# An antibody Fv against a DUF4398 domain protein

The starting design is an antibody Fv that rests loops from both chains on a largely helical face of its target, a DUF4398 domain-containing protein from Pseudonocardiaceae.

Target: MNSRSKSGREIRTLAQANELLGSQRPRQSAPLTEWLTFYRHSAAVYAEVAEIDRGHHHEALYWASRERARAEEIVSEIDRAKRNQAADLTQR

Starting design: VH: QITLKESGPTLVKPTQTLTLTCTFSGFSLAKQAVFVSWIRQPPGKALEWLASIPRDDYKFYNPSLKSRLTVTKDTSKNQVVLTMTNMDPVDTATYYCARSSASSFAYWGQGTLVTVSS VL: DIQMTQSPSSLSTSVGDRVTITCRASQDISIYVAWYQQKPGKAPKLLIYDADRLKSGVASRFSGSGSGTDFTFTISSLQPEDVATYFCQQEFSYAPTFGQGTKLEIK

Predicted starting complex, target first:
């Protein structure tokens, strides 16, 4: 399964993935749910590109793992916010 | 709450193999999508990254040291192990394990000084 | 290999002064720079990540800026407890690299 940009262009290289995901990056003030969606999408794009762009395999896997870790941290932050919202919003 | 602790020998002879273990508490290597990394610092010098291992077990190595390094993970023991072959006095350094995720290296062990000499 | 060139190598200034330390990457690394504080005999402490994001629990007098190749770390008003070595780190590559550090002292 190949990743696609919003323009329908197939993503085949790490450089193309970086360009696409850079353009899709939410602004810093975006809600945590928007950031979560972005990081999950980003991880999937990099994981797919790792198997297509074999010359950058380990770099693409690095980014996939990193974006996945960021998504999981956001899930934890959302869960904390449900339990203690004032403290979470003031410390991020 | 989250702690990392390096263990292993503090004195190694030239040509020997160094084995260091990082033991974690406060989180599970099996469950969390984090990187565990080994980083060293020669006395008075800059930090040098050695290796990383994420949850999905794909290993990353410093290209200049790759032939000498092996990193492995034992999730049942909540441990990561570094093996470095053919030690030389230039490898004398404090060795750290560290954890990273959505932010850089936010959690570090206390470090262990490994001295390589005859 | 992405080199991080840090300046100055040492800095001596007064309590209350503004401190500025710079880092230049050998290639475009977007925003993927972290800044650390390290005191003698201790592990590094993360202060700033993603160029300008303050780590939770870190004093607001610390800040960072930059993108591309040029990055700046600032202490708005130096405190006595800020005596340490400070260094940058890129995390754009799977193989992170560190600056040589800036030793900060108080006059």
């Amino acid at each position: 399964m190949n990743s696609r940009s919003k323009s329908g262009r197939e993503i085949r290289t790490l450089a193309q993935a970086n360009e696409l995901l850079g353009s899709q990056r939410p602004r810093q003030s975006a809600p945590l749910t928007e950031w979560l969606t972005f990081y999950r999408h980003s991880a999937a794009v990099y994981a797919e590109v790792a198997e297509i762009d074999r010359g950058h395999h380990h770099e693409a896997l690095y980014w996939a793992s990193r974006e996945r870790a960021r998504a999981e941290e956001i899930v934890s932050e959302i869960d904390r916010a449900k339990r203690n919202q004032a403290a979470d919003l003031t410390q991020r | 709450q989250i702690t990392l602790k390096e263990s292993g020998p503090t004195l190694v002879k030239p040509t020997q193999t160094l084995t260091l273990t990082c033991t974690f508490s406060g989180f599970s290597l099996a469950k969390q999508a984090v990187f565990v990394s080994w980083i060293r610092q020669p006395p008075g010098k800059a930090l040098e990254w050695l290796a990383s291992i994420p949850r999905d077990d794909y290993k990353f190595y410093n290209p200049s040291l790759k032939s000498r390094l092996t990193v492995t993970k034992d999730t049942s023991k909540n441990q990561v192990v570094l093996t470095m072959t053919n030690m030389d006095p230039v490898d004398t350094a404090t060795y750290y394990c560290a954890r990273s995720s959505a932010s850089s290296f936010a959690y570090w062990g206390q470090g262990t000084l490994v001295t390589v000499s005859s | 290999d992405i080199q991080m060139t840090q300046s100055p190598s040492s800095l001596s200034t007064s309590v209350g002064d503004r401190v500025t330390i710079t880092c230049r990457a050998s290639q475009d690394i977007s925003i993927y720079v972290a800044w650390y504080q390290q005191k003698p005999g201790k592990a590094p402490k993360l202060l700033i990540y993603d160029a300008d994001r303050l780590k939770s629990g870190v004093a607001s007098r610390f800040s960072g800026s930059g993108s591309g190749t040029d990055f700046t770390f600032t202490i708005s008003s130096l405190q006595p407890e800020d005596v340490a070595t400070y260094f940058c780190q890129q995390e754009f590559s799977y193989a992170p690299t560190f600056g040589q550090g800036t030793k900060l002292e108080i006059k």

All structures and binding outcomes here are computed by a model, not measured. Numbering is sequential along each chain. Binder residues are marked heavy or light; unmarked residues belong to the target.

Heavy F35, heavy F60 and light Y94 gather around Y62. Salt bridges join heavy R55 to E72, heavy D56 to R68, and light D50 to R66 and R70. Each mutant is made from the best design so far, called the parent.

## 1. Heavy P54N/S101D, light E91Y

Heavy P54 and S101 only graze the target, while light E91 forms a salt bridge with R66. What follows when all three change?

Prediction: A gain, and this mutant becomes the parent. Heavy N54 hydrogen-bonds to S65, and light Y91 keeps the backbone bonds to Y62 and R66. New hydrogen bonds may outweigh the lost R66 salt bridges and heavy D101's closeness to acidic E73.

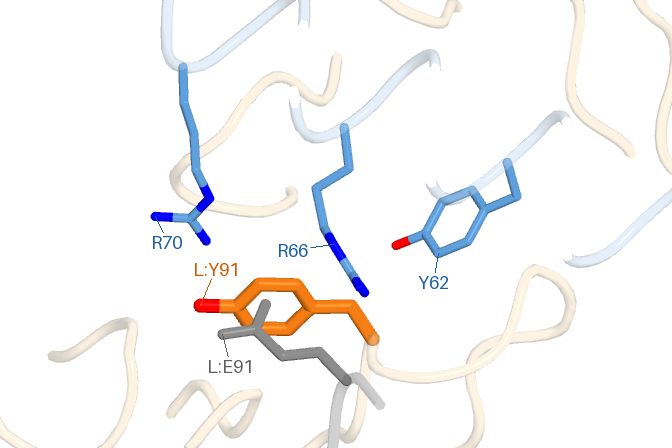
Light E91Y near Y62, R66 and R70, with the old side chain gray, the new orange and target residues blue. Dashes in these pictures mark polar contacts in a single prediction; some don't hold up in repeat predictions, and the text doesn't count them.

## 2. Heavy D101Y/A102M, light R53D/P96S

Heavy D101 faces E73, heavy A102 lies against A69 and R70, and neither light residue has a steady contact. How do the replacements fare?

Prediction: Computed affinity is higher, and all four are carried forward. Heavy Y101 rests on E73, heavy M102 reaches Y39, R70 and E73, and light D53 hydrogen-bonds to Q28. Heavy R99 also pairs with E73. Less repulsion and fuller packing probably contribute.

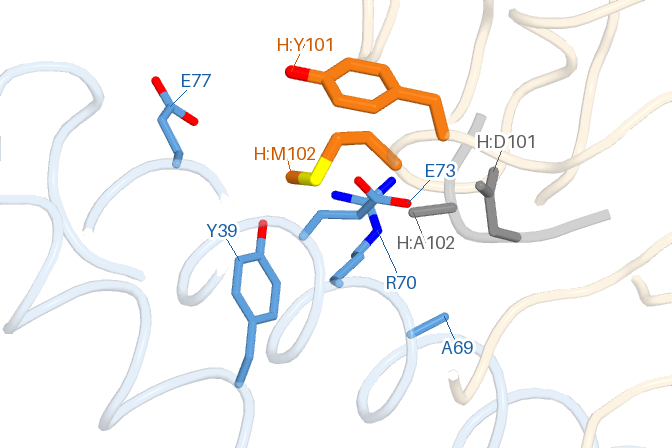
Heavy D101Y/A102M beside Y39, R70 and E73.

## 3. Heavy M102E/S103D

Heavy M102 spans Y39, R70 and E73, and heavy S103 touches R66 and R70. Do acids suit these arginines?

Prediction: A large loss. Both acids form salt bridges, but heavy E102 gives up the methionine's packing and sits near E73, which loses its bridge to heavy R99. This patch of mixed charge seems to reward packing over added acid.

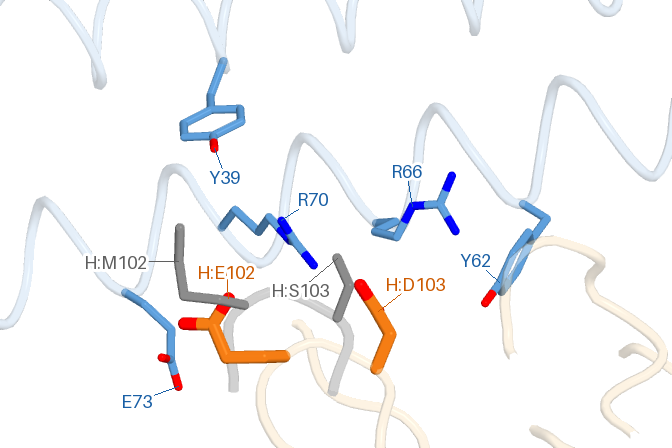
Heavy M102E/S103D among Y39, R66, R70 and E73.

## 4. Heavy V34I, light D50P

Heavy V34 brushes A69 and E73, while light D50 pairs with R70. What do isoleucine and proline do here?

Prediction: They are expected to hurt badly. Neither holds a steady contact, and heavy-chain hydrogen bonds to S65 and E72 disappear. The missing salt bridge is a plausible cause, though proline may also distort the loop.

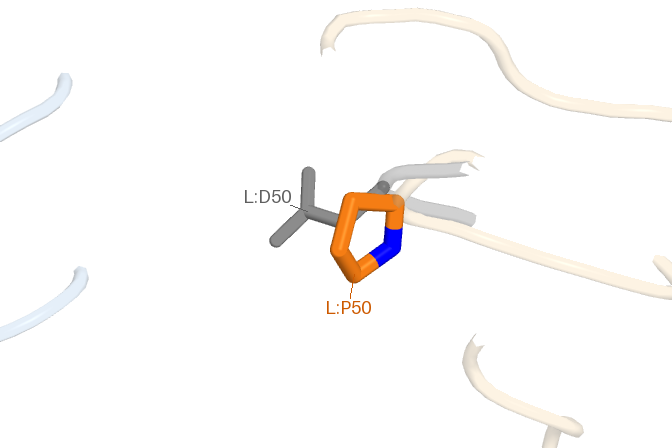
Light D50P, with the old binder laid onto the new pose and no target residue close enough to draw.

## 5. Heavy A33V/F35M/F60L

Heavy A33 meets R68 and E72, heavy F35 covers Y62 and S65, and heavy F60 covers H58 and Y62. Can nonaromatic hydrophobes serve?

Prediction: The mutant is inferior by the score. Heavy V33 loses the backbone bond to E72, heavy M35 merely skims S65, and heavy L60 retains only Y62. Flat rings may fit this surface more closely.

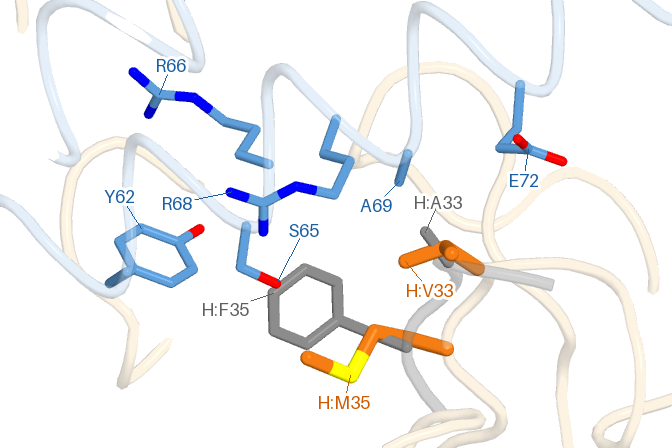
Heavy A33V/F35M near Y62, S65, R68 and E72.

## 6. Heavy F35I/S100R/Y101N

Heavy F35 lies on Y62 and S65, while heavy Y101 rests on E73, which heavy S100 hardly reaches. How does this reshaping compare?

Prediction: It is computed to be strongly unfavorable. Heavy I35 keeps both contacts, but heavy N101 largely withdraws from E73. Heavy R100 bonds to Y62 while bringing positive charge near R66, so repulsion and lost packing are likely costs.

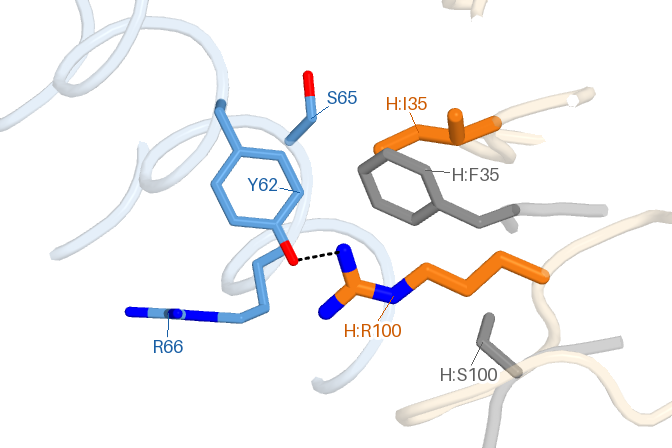
Heavy F35I/S100R beside Y62, S65 and R66.

## 7. Heavy Q32D/Y58D, light D52S/D53N

Heavy Y58 leans on L61 and light D53 bonds to Q28; the other two make only glancing contact. Do these side chains matter?

Prediction: Modelled affinity is about level, and the parent stays. Heavy D58 still meets L61 and adds a hydrogen bond to S65, while light N53 keeps Q28. Preserved contacts may explain the tolerance.

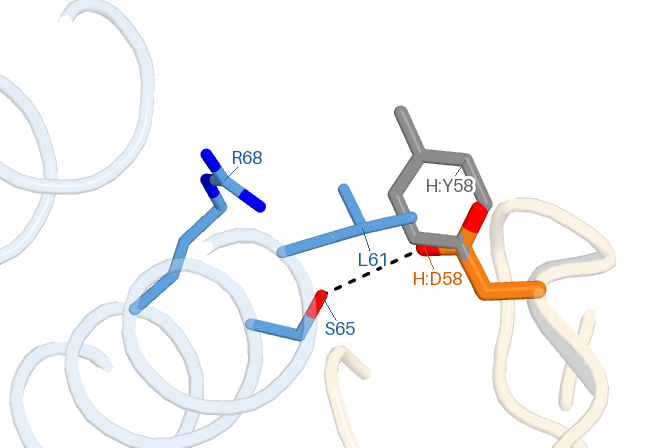
Heavy Y58D with L61, S65 and R68.

## 8. Heavy F35L/F60Q/M102Y

Heavy F35 and F60 flank Y62, and heavy M102 reaches Y39, R70 and E73. What if two rings go and another arrives?

Prediction: Computed affinity is much lower. Heavy Y102 gains a hydrogen bond to E77 but loses Y39. Heavy L35 has no stable contact and heavy Q60 scarcely meets Y62, suggesting that the new bond cannot repay the lost packing.

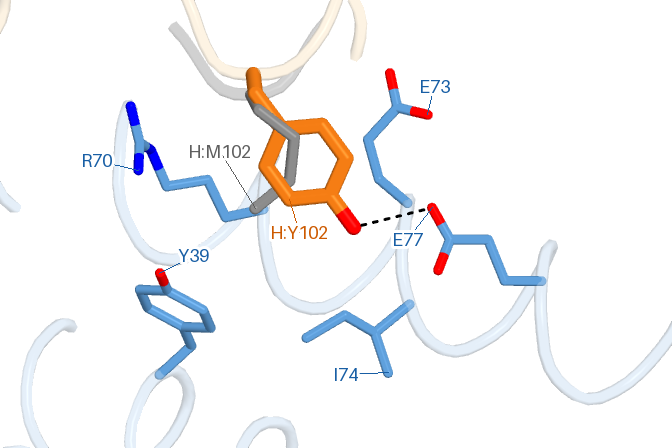
Heavy M102Y near Y39, R70, E73 and E77.

## 9. Heavy F35Q/S103W

Heavy F35 covers Y62 and S65, and heavy S103 contacts R66 and R70. Can the aromatic bulk move between these positions?

Prediction: The exchange is far inferior by the score. Heavy W103 spreads over Y62, S65, R66 and A69, while heavy Q35 only grazes Y62. The new ring apparently cannot replace the old, or brings strain of its own.

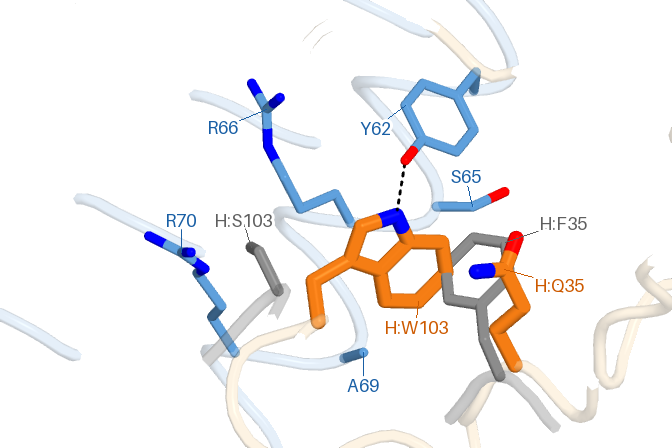
Heavy F35Q/S103W against Y62, S65, R66 and A69.

## 10. Heavy A33S/M102I/S103Y

Heavy A33 touches R68 and E72, while heavy M102 and S103 together cover Y39, R66, R70 and E73. What do a hydroxyl, a branch and a ring bring?

Prediction: A loss. Heavy S33 preserves its contacts, but heavy I102 reaches only R70, and heavy Y103 drops the hydrogen bond to that arginine. Isoleucine probably lacks methionine's flexible reach.

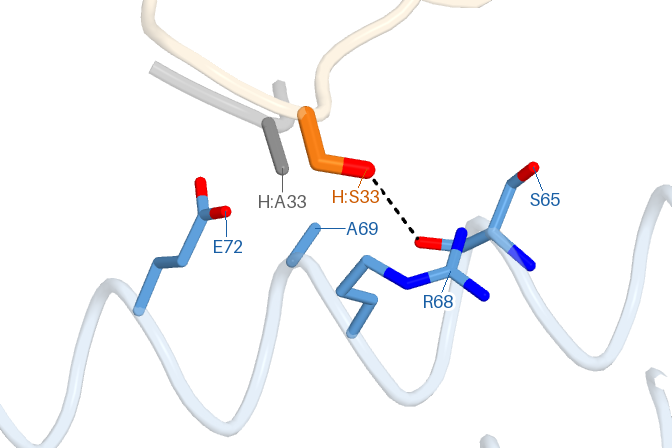
Heavy A33S beside R68, A69 and E72.

## 11. Heavy F35I/F60K/Y101N

Between them, these three rings contact H58, Y62, S65 and E73. How does the Fv respond to replacing them?

Prediction: The change is expected to hurt greatly. The model finds no reliable pose, so contacts cannot explain the result, though removing so much aromatic surface is a reasonable suspect.

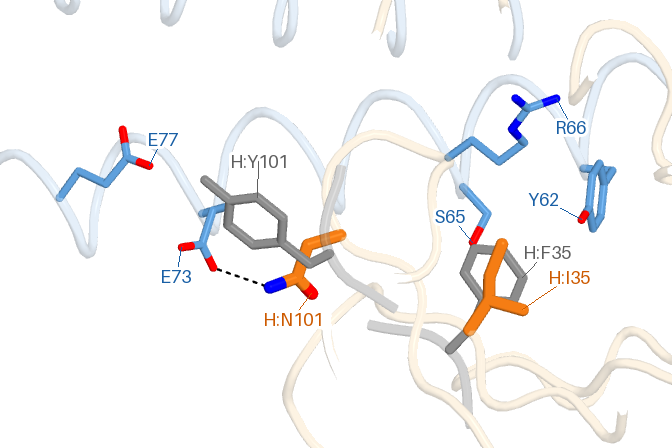
Heavy F35I/Y101N with Y62, S65 and E73.

## 12. Heavy K31R/M102T, light D50Q/S93H

Heavy K31 skims E72, heavy M102 and light D50 both engage R70, and light S93 bonds to E59. Where does this combination land?

Prediction: Modelled affinity is far lower. All four new residues make faint contact at best. The hold on R70 likely suffers twice, since threonine is short and glutamine has no charge for a salt bridge.

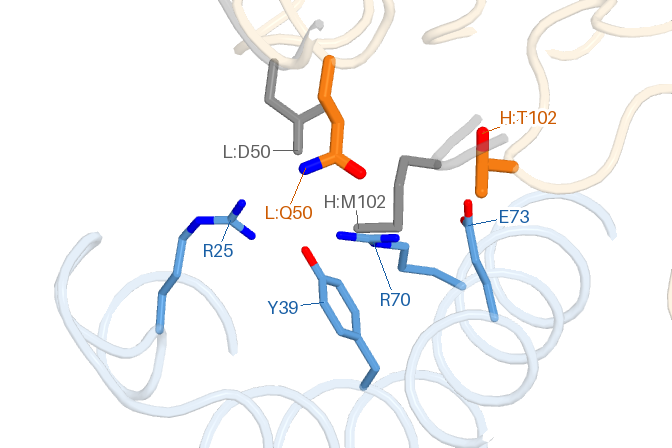
Heavy M102T and light D50Q near R25, Y39, R70 and E73.

## 13. Heavy S103G, light Y91T

Heavy S103 hydrogen-bonds to R70, and light Y91 makes backbone bonds to Y62 and R66. What happens when both shrink?

Prediction: Essentially no change, so the parent is kept. Heavy G103 only brushes the arginines, and light T91 retains the R66 bond. The serine hydroxyl appears dispensable, and a backbone bond can survive a change of side chain.

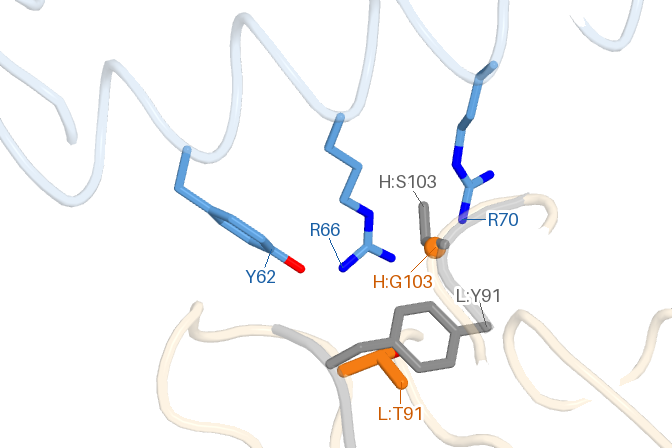
Heavy S103G and light Y91T beside Y62, R66 and R70.

## 14. Heavy F35H/F60V, light Y32Q/Y91E

Both heavy phenylalanines meet Y62, light Y32 lies on W63 and R66, and light Y91 bonds to Y62 and R66. Does a more polar set suit this stretch?

Prediction: It is computed to be highly unfavorable. The pose is too uncertain to read contacts from; stripping the aromatic cluster may be responsible.

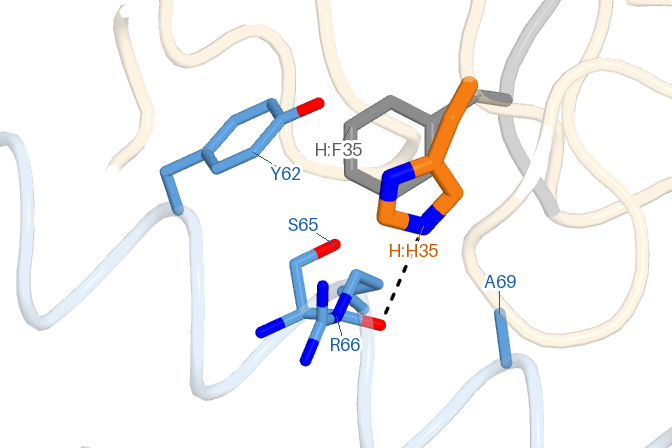
Heavy F35H among Y62, S65, R66 and A69.

## 15. Heavy Q32E/A33K, light Y32D

Heavy Q32 grazes E72, heavy A33 meets R68 and E72, and light Y32 covers W63 and R66. What does adding charges do?

Prediction: The score is roughly unchanged, and the parent remains. Light D32 forms a salt bridge with R66, while the two heavy residues make little contact. Lost hydrogen bonds to E59 and E72 may offset the bridge.

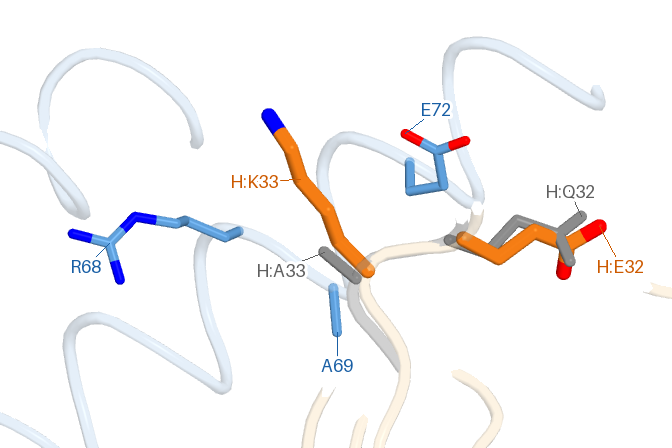
Heavy Q32E/A33K near R68, A69 and E72.

## 16. Light D52S/Y91E

Light D52 hardly touches Q28, and light Y91 has backbone bonds to Y62 and R66. How does serine fare alongside the original glutamate?

Prediction: The pair is computed to be favorable and joins the parent. Light S52 still skims Q28, light E91 keeps the R66 backbone bond, and heavy A33 shifts its packing from R68 to A69 and E72. These small changes do not clearly explain the gain.

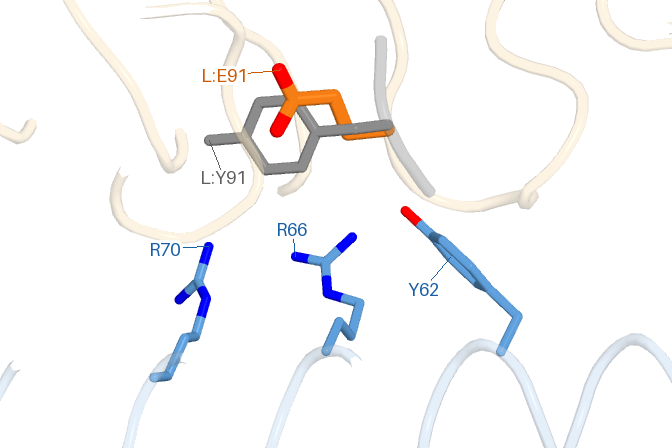
Light Y91E with Y62, R66 and R70.

## 17. Heavy F60W, light E91R

Heavy F60 rests on Y62, and light E91 has its backbone bond to R66. What come of a larger ring and a reversed charge?

Prediction: Expected affinity is about the same, and neither mutation is kept. Heavy W60 spreads across H58, L61, Y62 and S65, and light R91 adds contact with Y62. However, heavy R99 loses E73 and heavy M102 loses Y39, perhaps cancelling the additions.

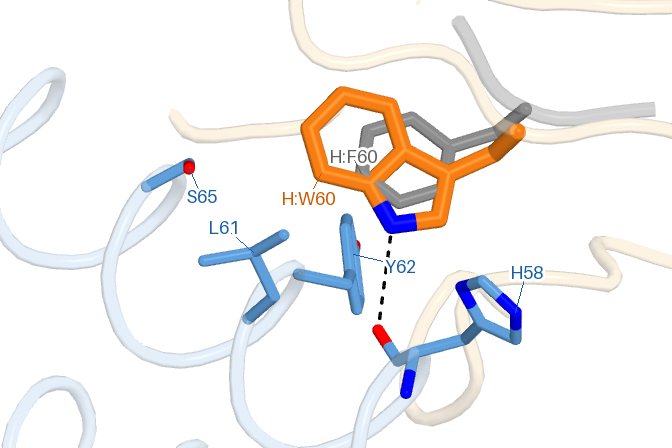
Heavy F60W against H58, L61, Y62 and S65.

## What this target wants

Mutant 16 is the best overall, with predicted affinity far above the start. It carries heavy P54N/S101Y/A102M and light D52S/R53D/P96S.

Final design: VH: QITLKESGPTLVKPTQTLTLTCTFSGFSLAKQAVFVSWIRQPPGKALEWLASINRDDYKFYNPSLKSRLTVTKDTSKNQVVLTMTNMDPVDTATYYCARSYMSSFAYWGQGTLVTVSS VL: DIQMTQSPSSLSTSVGDRVTITCRASQDISIYVAWYQQKPGKAPKLLIYDASDLKSGVASRFSGSGSGTDFTFTISSLQPEDVATYFCQQEFSYASTFGQGTKLEIK

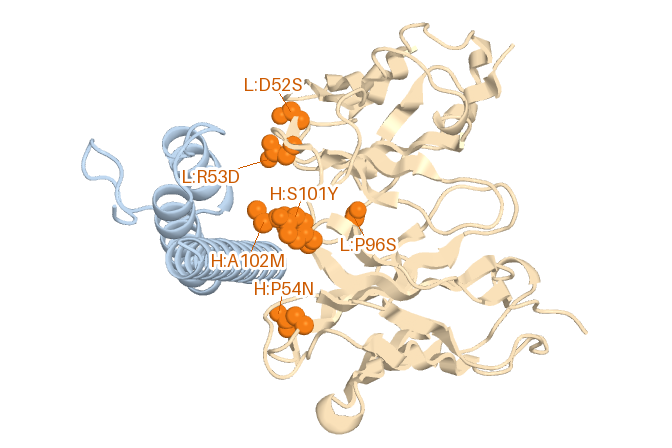
The final complex, with the target pale blue, the binder pale orange and side chains that differ from the start as orange spheres.

Every mutant combines mutations, so preferences at single positions are inferences. The predictions favor aromatic cover from H58 to R66: phenylalanine at heavy 35 and phenylalanine or tryptophan at heavy 60, with light Y94 alongside. Around Y39, R70 and E73, they favor tyrosine at heavy 101 and flexible, hydrophobic methionine at heavy 102.

The favored design also places charges precisely. Light D50 pairs with R25 and R70, heavy R55 with E72, and heavy R99 with E73. Polar light D53 and light S93 bond to Q28 and E59. Heavy 58 and light 91 tolerate quite different side chains, while heavy 103 fares best when small.

The predictions argue against removing the rings around Y62, replacing heavy M102 or light D50, and adding acid or bulk at heavy 103. New salt bridges or hydrogen bonds are not, on their own, a reason to give up established packing.